Point mutations in a minibinder against ribosomal silencing factor RsfS

The target is the bacterial ribosomal silencing factor RsfS.

Target sequence: MTSIEKASVCYNCALSKKAVDPVTFDLKGISDVTDVFIILGGTSTRHVQTIASAIEDVLRMAGEKNYHVEGYQNAYWVLIDAGDVVIHVFSEEARRYYDLERHWPDARKIEFDPPAAVEAT

Starting binder sequence: SEEEEMEEVPELMHKLLEELQEELDKLGLPYSERKGLRIMVKAFNKYHEEGLTKEELKEVFEEMAEKYIEEAASQ

Predicted structure:
Amino acid sequence: MTSIEKASVCYNCALSKKAVDPVTFDLKGISDVTDVFIILGGTSTRHVQTIASAIEDVLRMAGEKNYHVEGYQNAYWVLIDAGDVVIHVFSEEARRYYDLERHWPDARKIEFDPPAAVEAT
Amino acid sequence: SEEEEMEEVPELMHKLLEELQEELDKLGLPYSERKGLRIMVKAFNKYHEEGLTKEELKEVFEEMAEKYIEEAASQ
Repeated sequence: MTSIEKASVCYNCALSKKAVDPVTFDLKGISDVTDVFIILGGTSTRHVQTIASAIEDVLRMAGEKNYHVEGYQNAYWVLIDAGDVVIHVFSEEARRYYDLERHWPDARKIEFDPPAAVEAT
Repeated sequence: SEEEEMEEVPELMHKLLEELQEELDKLGLPYSERKGLRIMVKAFNKYHEEGLTKEELKEVFEEMAEKYIEEAASQ
């Protein structure tokens, strides 16, 4: 998979688990080691774990075996490092406090699908 | 002057990552952005879960950075 295809798979997986306010940053030319950041919110640490676990499952099903997960047990901030795509799943409280988006002011946002269309049902 | 960066955890952790990167460069060792990010995630979860002070967070972060340097030097 390309980095964008991998990011799209992870993003859509997160939406299927009702991740809050997904944001995807294009980091090409900004970071030498990863192309894409996905930032996601969960309404509780349990919800964060559900989102993170689902993303791990979809990565495994797609044949991506070389990924690392940090922070799953505490679930205030879970990192899924899939190489050229890095996914961050925050509890809502931790997301507001850390505000990871502030540290990438020059990153361009990627738009995969309109988030509102996912809730049409 | 104001030391507001030292009050905010995100700014403190990024400052500490820069210091780690500088130390690795001085030693001729490579910096892995993904390993630096793992340190930030571990330290932040510990800070939040345990209610650490910023000074305690700095100590935890520096310990993780020291282990990283030792591992990098042995590889």

Every structure described here, and every gain, loss or lack of change in binding, is estimated by computation rather than measured.

The first mutant changes R to Y at position 38, in helix 2 of the binder, where the arginine touches target H68 and forms a salt bridge with target D81. Predicted affinity is about the same, so the starting design remains the baseline. The tyrosine lies against target H68, E70 and L79 and hydrogen-bonds to D81, which may make up for the lost charge pair.

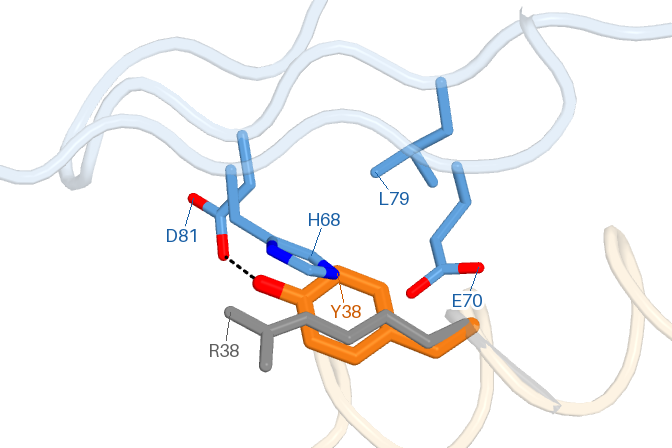
R to Y at position 38, with the old side chain in gray, the new one in orange and target H68, E70, L79 and D81 in blue. Throughout, dashed lines are the polar contacts of just the one model drawn; the discussion ignores those that don't recur across predictions.

E to D at position 33 shortens a helix 2 side chain that rests against target V33. Predicted binding is essentially unchanged. The aspartate hydrogen-bonds to the backbone of V33 but sits near the like charge of target D32, and the two effects may cancel.

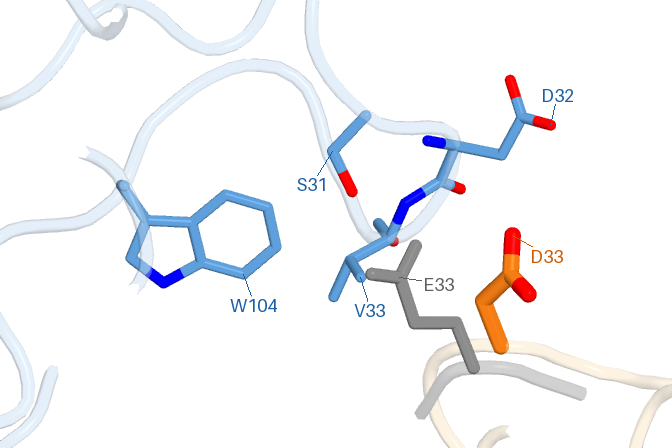
E to D at position 33, with target S31, D32, V33 and W104.

N to W at position 45 replaces a helix 2 asparagine that contacts target N74 and W77 and hydrogen-bonds to the backbone of Y76 and W77. Predicted affinity falls. The tryptophan hydrogen-bonds to target E70 and touches G71, W77 and L79, but the backbone bonds disappear, the binder shifts, and its R34 loses a salt bridge to target D81. The large ring probably does not fit where the small amide does.

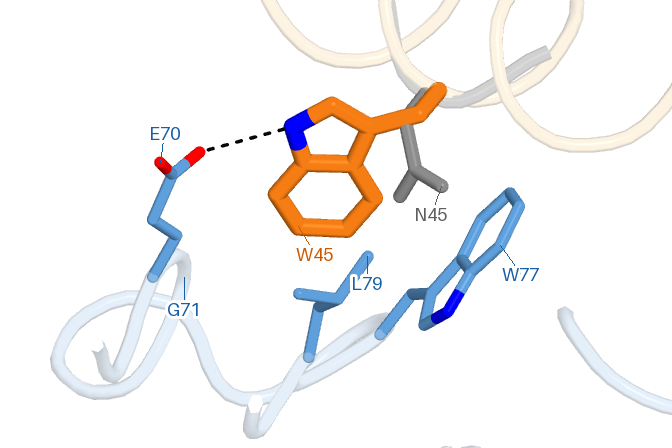
N to W at position 45, with the old binder laid onto the new pose, beside target E70, G71, W77 and L79.

In helix 1, P to R at position 10 replaces a proline that sits against target Y98. Predicted binding is weaker. The arginine keeps that contact and hydrogen-bonds to the backbone of target Y97, but it comes close to target R102. Charge repulsion, loss of the rigid proline ring, or both may be responsible.

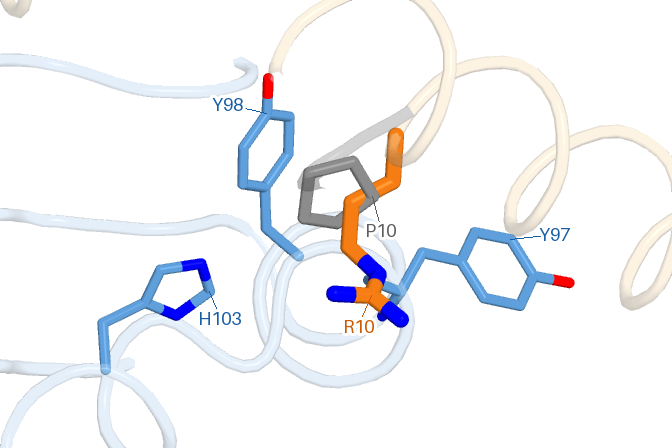
P to R at position 10, with target Y97, Y98 and H103.

The mutation L to M at position 37 alters a helix 2 residue nestled against target F37, L79 and H88. Predicted affinity holds steady. The methionine keeps L79 and H88 but loses target F37, suggesting that this patch tolerates another hydrophobic side chain of similar size.

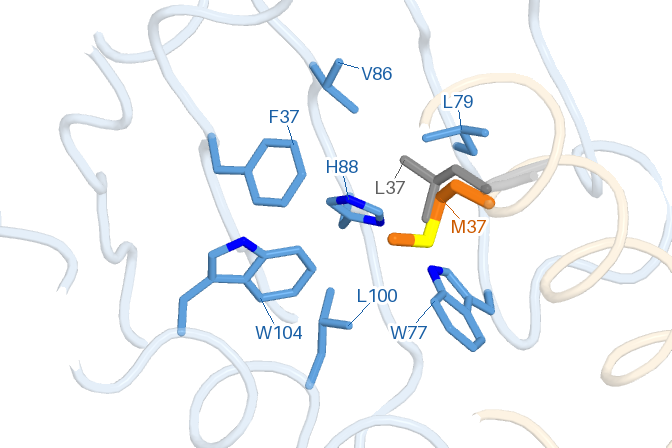
L to M at position 37, with target residues including F37, W77, L79 and H88.

E to H at position 11 changes a helix 1 residue that only grazes target H103. Predicted binding is about as strong as before. The histidine makes no lasting contact with the target, as might be expected at the edge of the interface.

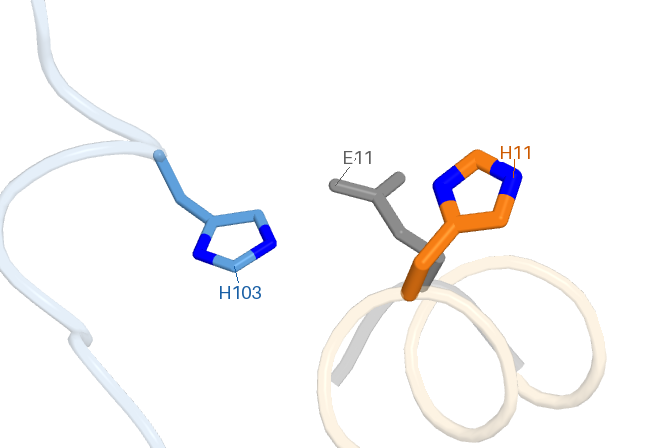
E to H at position 11, with target H103.

R to N at position 38 exchanges the arginine that reaches target H68 and D81 for a neutral amide. The mutation is predicted to weaken binding. The asparagine merely brushes target L79 and D81, and binder L37 also loses contact with L79. The side chain seems too short to offer anything in place of the salt bridge and the H68 contact.

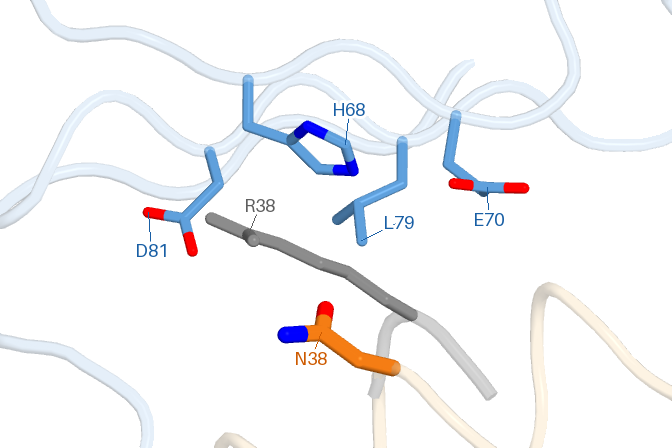
R to N at position 38, with target H68, E70, L79 and D81.

H to T at position 14 replaces a helix 1 histidine that hydrogen-bonds to target Y98 and leans on target H103. There is little change in predicted affinity. The threonine stays against H103 and hydrogen-bonds to it instead, so one polar contact apparently stands in for another.

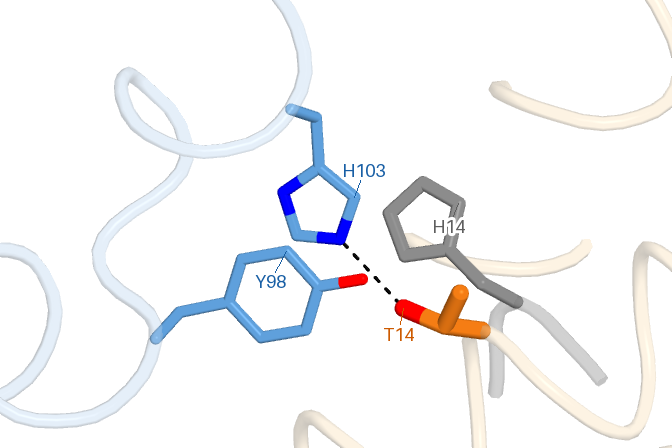
H to T at position 14, with target Y98 and H103.

M to Q at position 40 changes a helix 2 residue that makes only glancing contact with target W77 and Y98. Predicted affinity rises, and this mutant replaces the starting design as the baseline. The glutamine settles against both rings and hydrogen-bonds to Y98. Its amide probably suits the site because it can pair with the tyrosine hydroxyl while retaining roughly the reach of methionine.

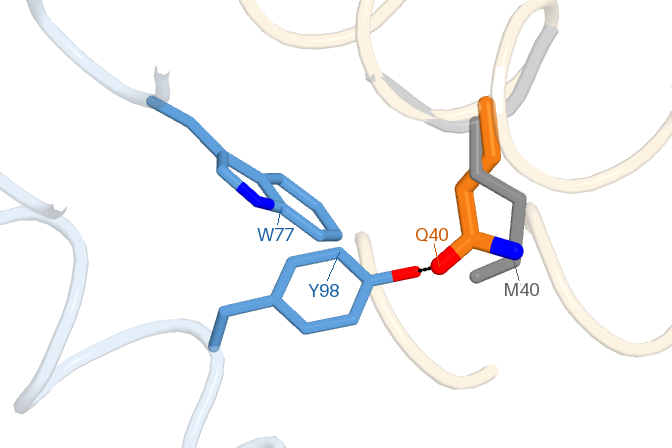
M to Q at position 40, with target W77 and Y98.

V to I at position 9 enlarges a helix 1 residue that touches target Y97 and hydrogen-bonds to it through the binder's backbone. Predicted binding is comparable to that of the baseline. The isoleucine preserves both interactions, and its extra methyl group appears to add nothing useful.

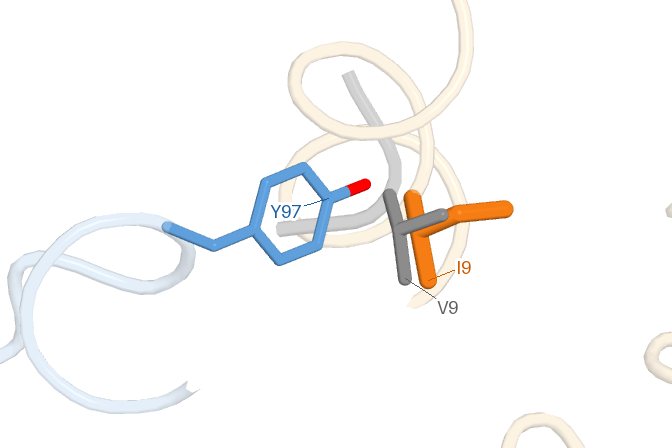
V to I at position 9, with target Y97.

F to R at position 44 replaces a helix 2 phenylalanine set among target Y76, W77, Y97 and Y98. Predicted affinity falls sharply. The arginine retains only W77 and Y98, while binder V9 and P10 lose contacts with Y97 and Y98, respectively. A flexible, charged side chain is probably a poor substitute for a nonpolar ring in this aromatic cluster.

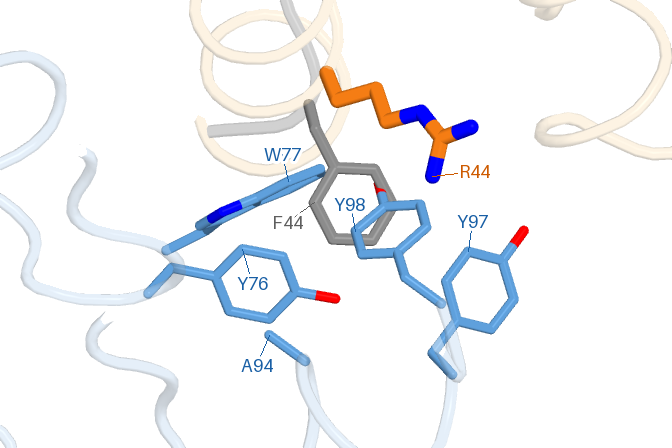
F to R at position 44, with target Y76, W77, A94, Y97 and Y98.

P to A at position 10 removes the proline ring, which in this baseline meets both target Y97 and Y98. Predicted affinity is lower. The alanine reaches only Y98, and binder V9 and Q40 no longer fit closely against Y97 and Y98, respectively. The proline may therefore help to seat other residues as well as supplying its own surface.

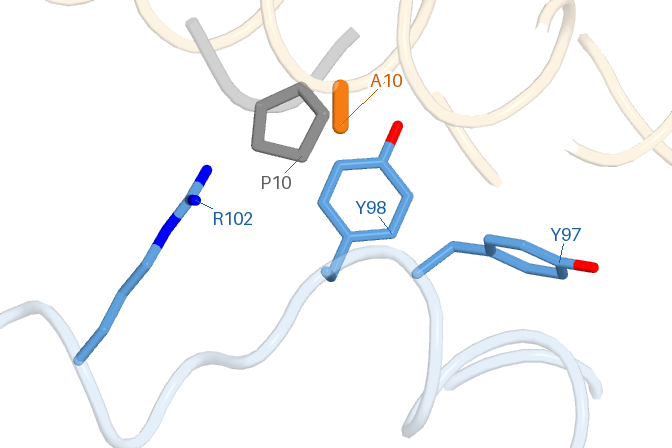
P to A at position 10, with target Y97, Y98 and R102.

R to Y at position 38 is next made in the baseline carrying Q40, where the arginine touches target H68 and L79 and forms a salt bridge with D81. Predicted binding is stronger, and the mutant becomes the baseline. The tyrosine contacts the same residues and hydrogen-bonds to D81. Elsewhere, binder E8 gains a hydrogen bond to target Y97, and binder R34 gains one to the backbone of target G83. Since the same mutation is neutral in the starting design, its benefit may depend on Q40, although the contacts do not show how.

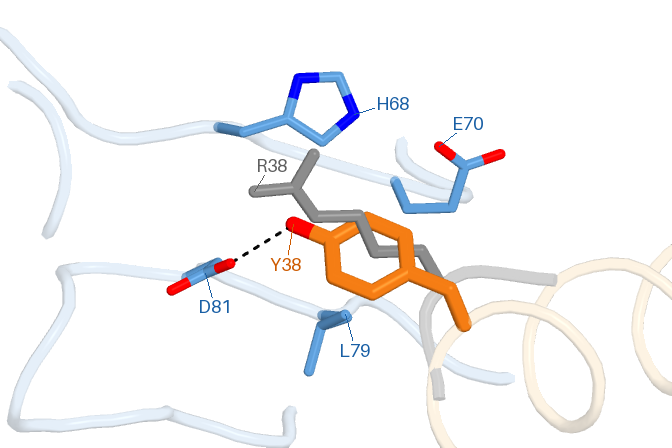
R to Y at position 38 in the binder carrying Q40, with target H68, E70, L79 and D81.

With Y38 and Q40 in the binder, P to A at position 10 again replaces the proline lying against target Y97 and Y98. Predicted binding is weaker. The alanine keeps only Y98, and target Y97 trades its interactions with binder E8 and V9 for contacts with binder E3, M6 and E7. This supports the idea that the proline positions the start of helix 1.

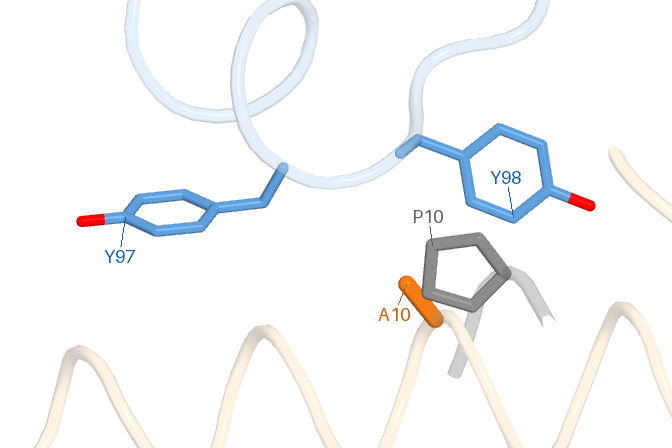
P to A at position 10 in the binder carrying Y38 and Q40, with target Y97 and Y98.

H to Q at position 48 changes a helix 2 residue that hydrogen-bonds to target N74 and rests on target Y76. Predicted affinity hardly moves. The glutamine keeps the Y76 contact without the hydrogen bond, and new contacts from binder N45 to N74 and the Y76 backbone may compensate.

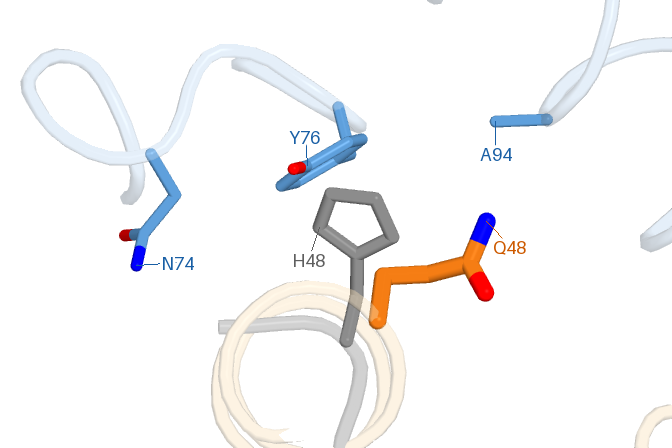
H to Q at position 48, with target N74, Y76 and A94.

E to K at position 7 reverses the charge of a binder loop residue that has no consistent contact with the target. This is predicted to weaken binding. The lysine skims target R96 and Y97, and binder E8 loses its hydrogen bond to Y97. A positive charge near R96 may be unfavorable and may unsettle the loop.

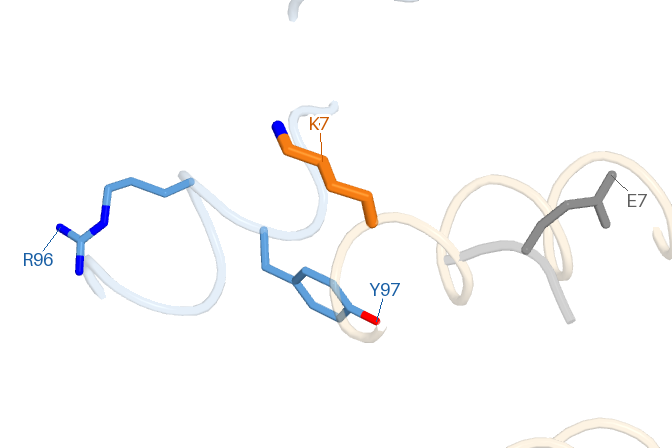
E to K at position 7, with the old binder laid onto the new pose, beside target R96 and Y97.

Y to K at position 38 replaces the tyrosine that contacts target H68 and L79 and hydrogen-bonds to D81. Predicted affinity is lower. The lysine forms a salt bridge with D81 and touches L79 but, like asparagine, misses H68. Charge pairing alone seems to be worth less here than a broad side chain that spans the patch.

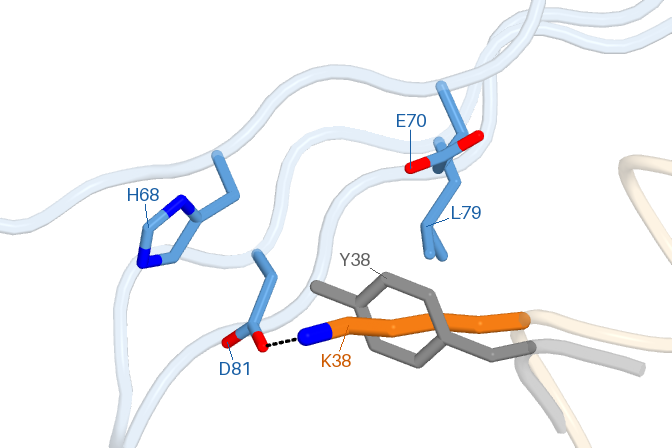
Y to K at position 38, with target H68, E70, L79 and D81.

F to W at position 44 enlarges the ring surrounded by target Y76, W77, A94, Y97 and Y98. Predicted binding is much weaker. The tryptophan touches all the same residues, although binder L37 loses target V33 and binder H48 loses its hydrogen bond to target N74. These changes do not readily explain so large an effect, but the pocket may be too snug for the bigger ring.

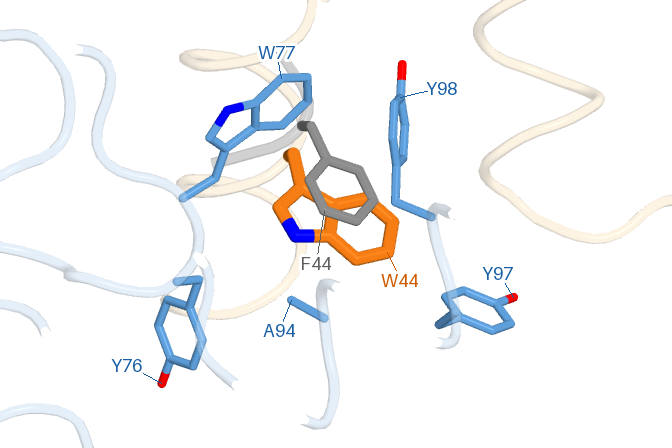
F to W at position 44, with target Y76, W77, A94, Y97 and Y98.

E to R at position 49 reverses the charge of a helix 2 residue that lies against target N74. Predicted affinity falls. The arginine makes only marginal contact with N74, a small difference that leaves the cause unclear.

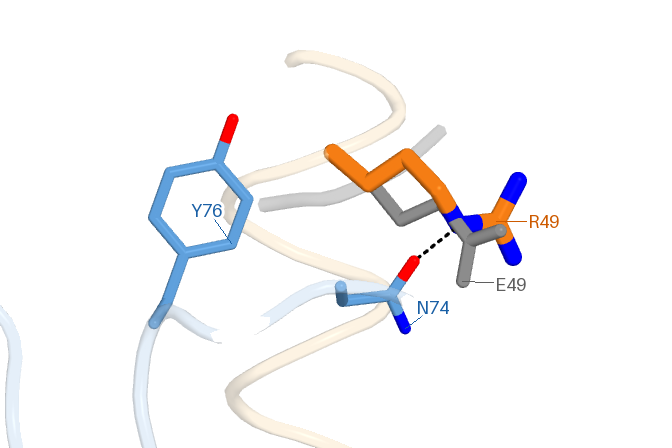
E to R at position 49, with target N74 and Y76.

The best design overall carries two mutations, M to Q at position 40 and R to Y at position 38. Its predicted affinity is much higher than that of the starting design, and its interface is modelled with confidence.

Final binder sequence: SEEEEMEEVPELMHKLLEELQEELDKLGLPYSERKGLYIQVKAFNKYHEEGLTKEELKEVFEEMAEKYIEEAASQ

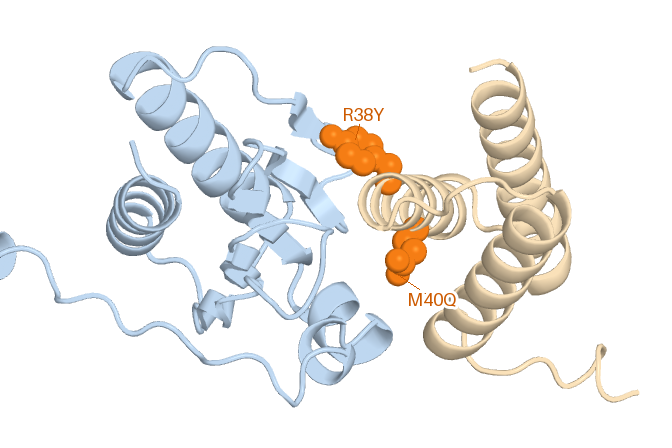
The whole final complex, with the target in pale blue, the binder in pale orange and binder side chains Y38 and Q40 as orange spheres.

Against RsfS, the predictions favor a binder that lays helix 2 across the target strands bearing H68, W77, L79 and D81, with the start of helix 1 against target Y97 and Y98. Binder position 44 is the most sensitive of those tested and prefers phenylalanine in its aromatic pocket. Position 10 prefers proline, and position 40 benefits from a glutamine that can hydrogen-bond to target Y98. Alongside that glutamine, position 38 does best with tyrosine, which covers target H68 and L79 while hydrogen-bonding to D81. Position 45 favors a small amide that bonds to the target backbone at W77. Binder R34, paired with target D81, and binder V41, against target E70, W77 and L79, also belong to the modelled interface, although no mutant tests them.

The predictions tolerate conservative mutations at binder positions 9, 33 and 37 and the polar replacements tried at 11, 14 and 48, with no clear gain. They argue against arginine or tryptophan at 44, arginine or alanine at 10, tryptophan at 45, asparagine or lysine at 38, and a positive charge in place of glutamate at 7 or 49.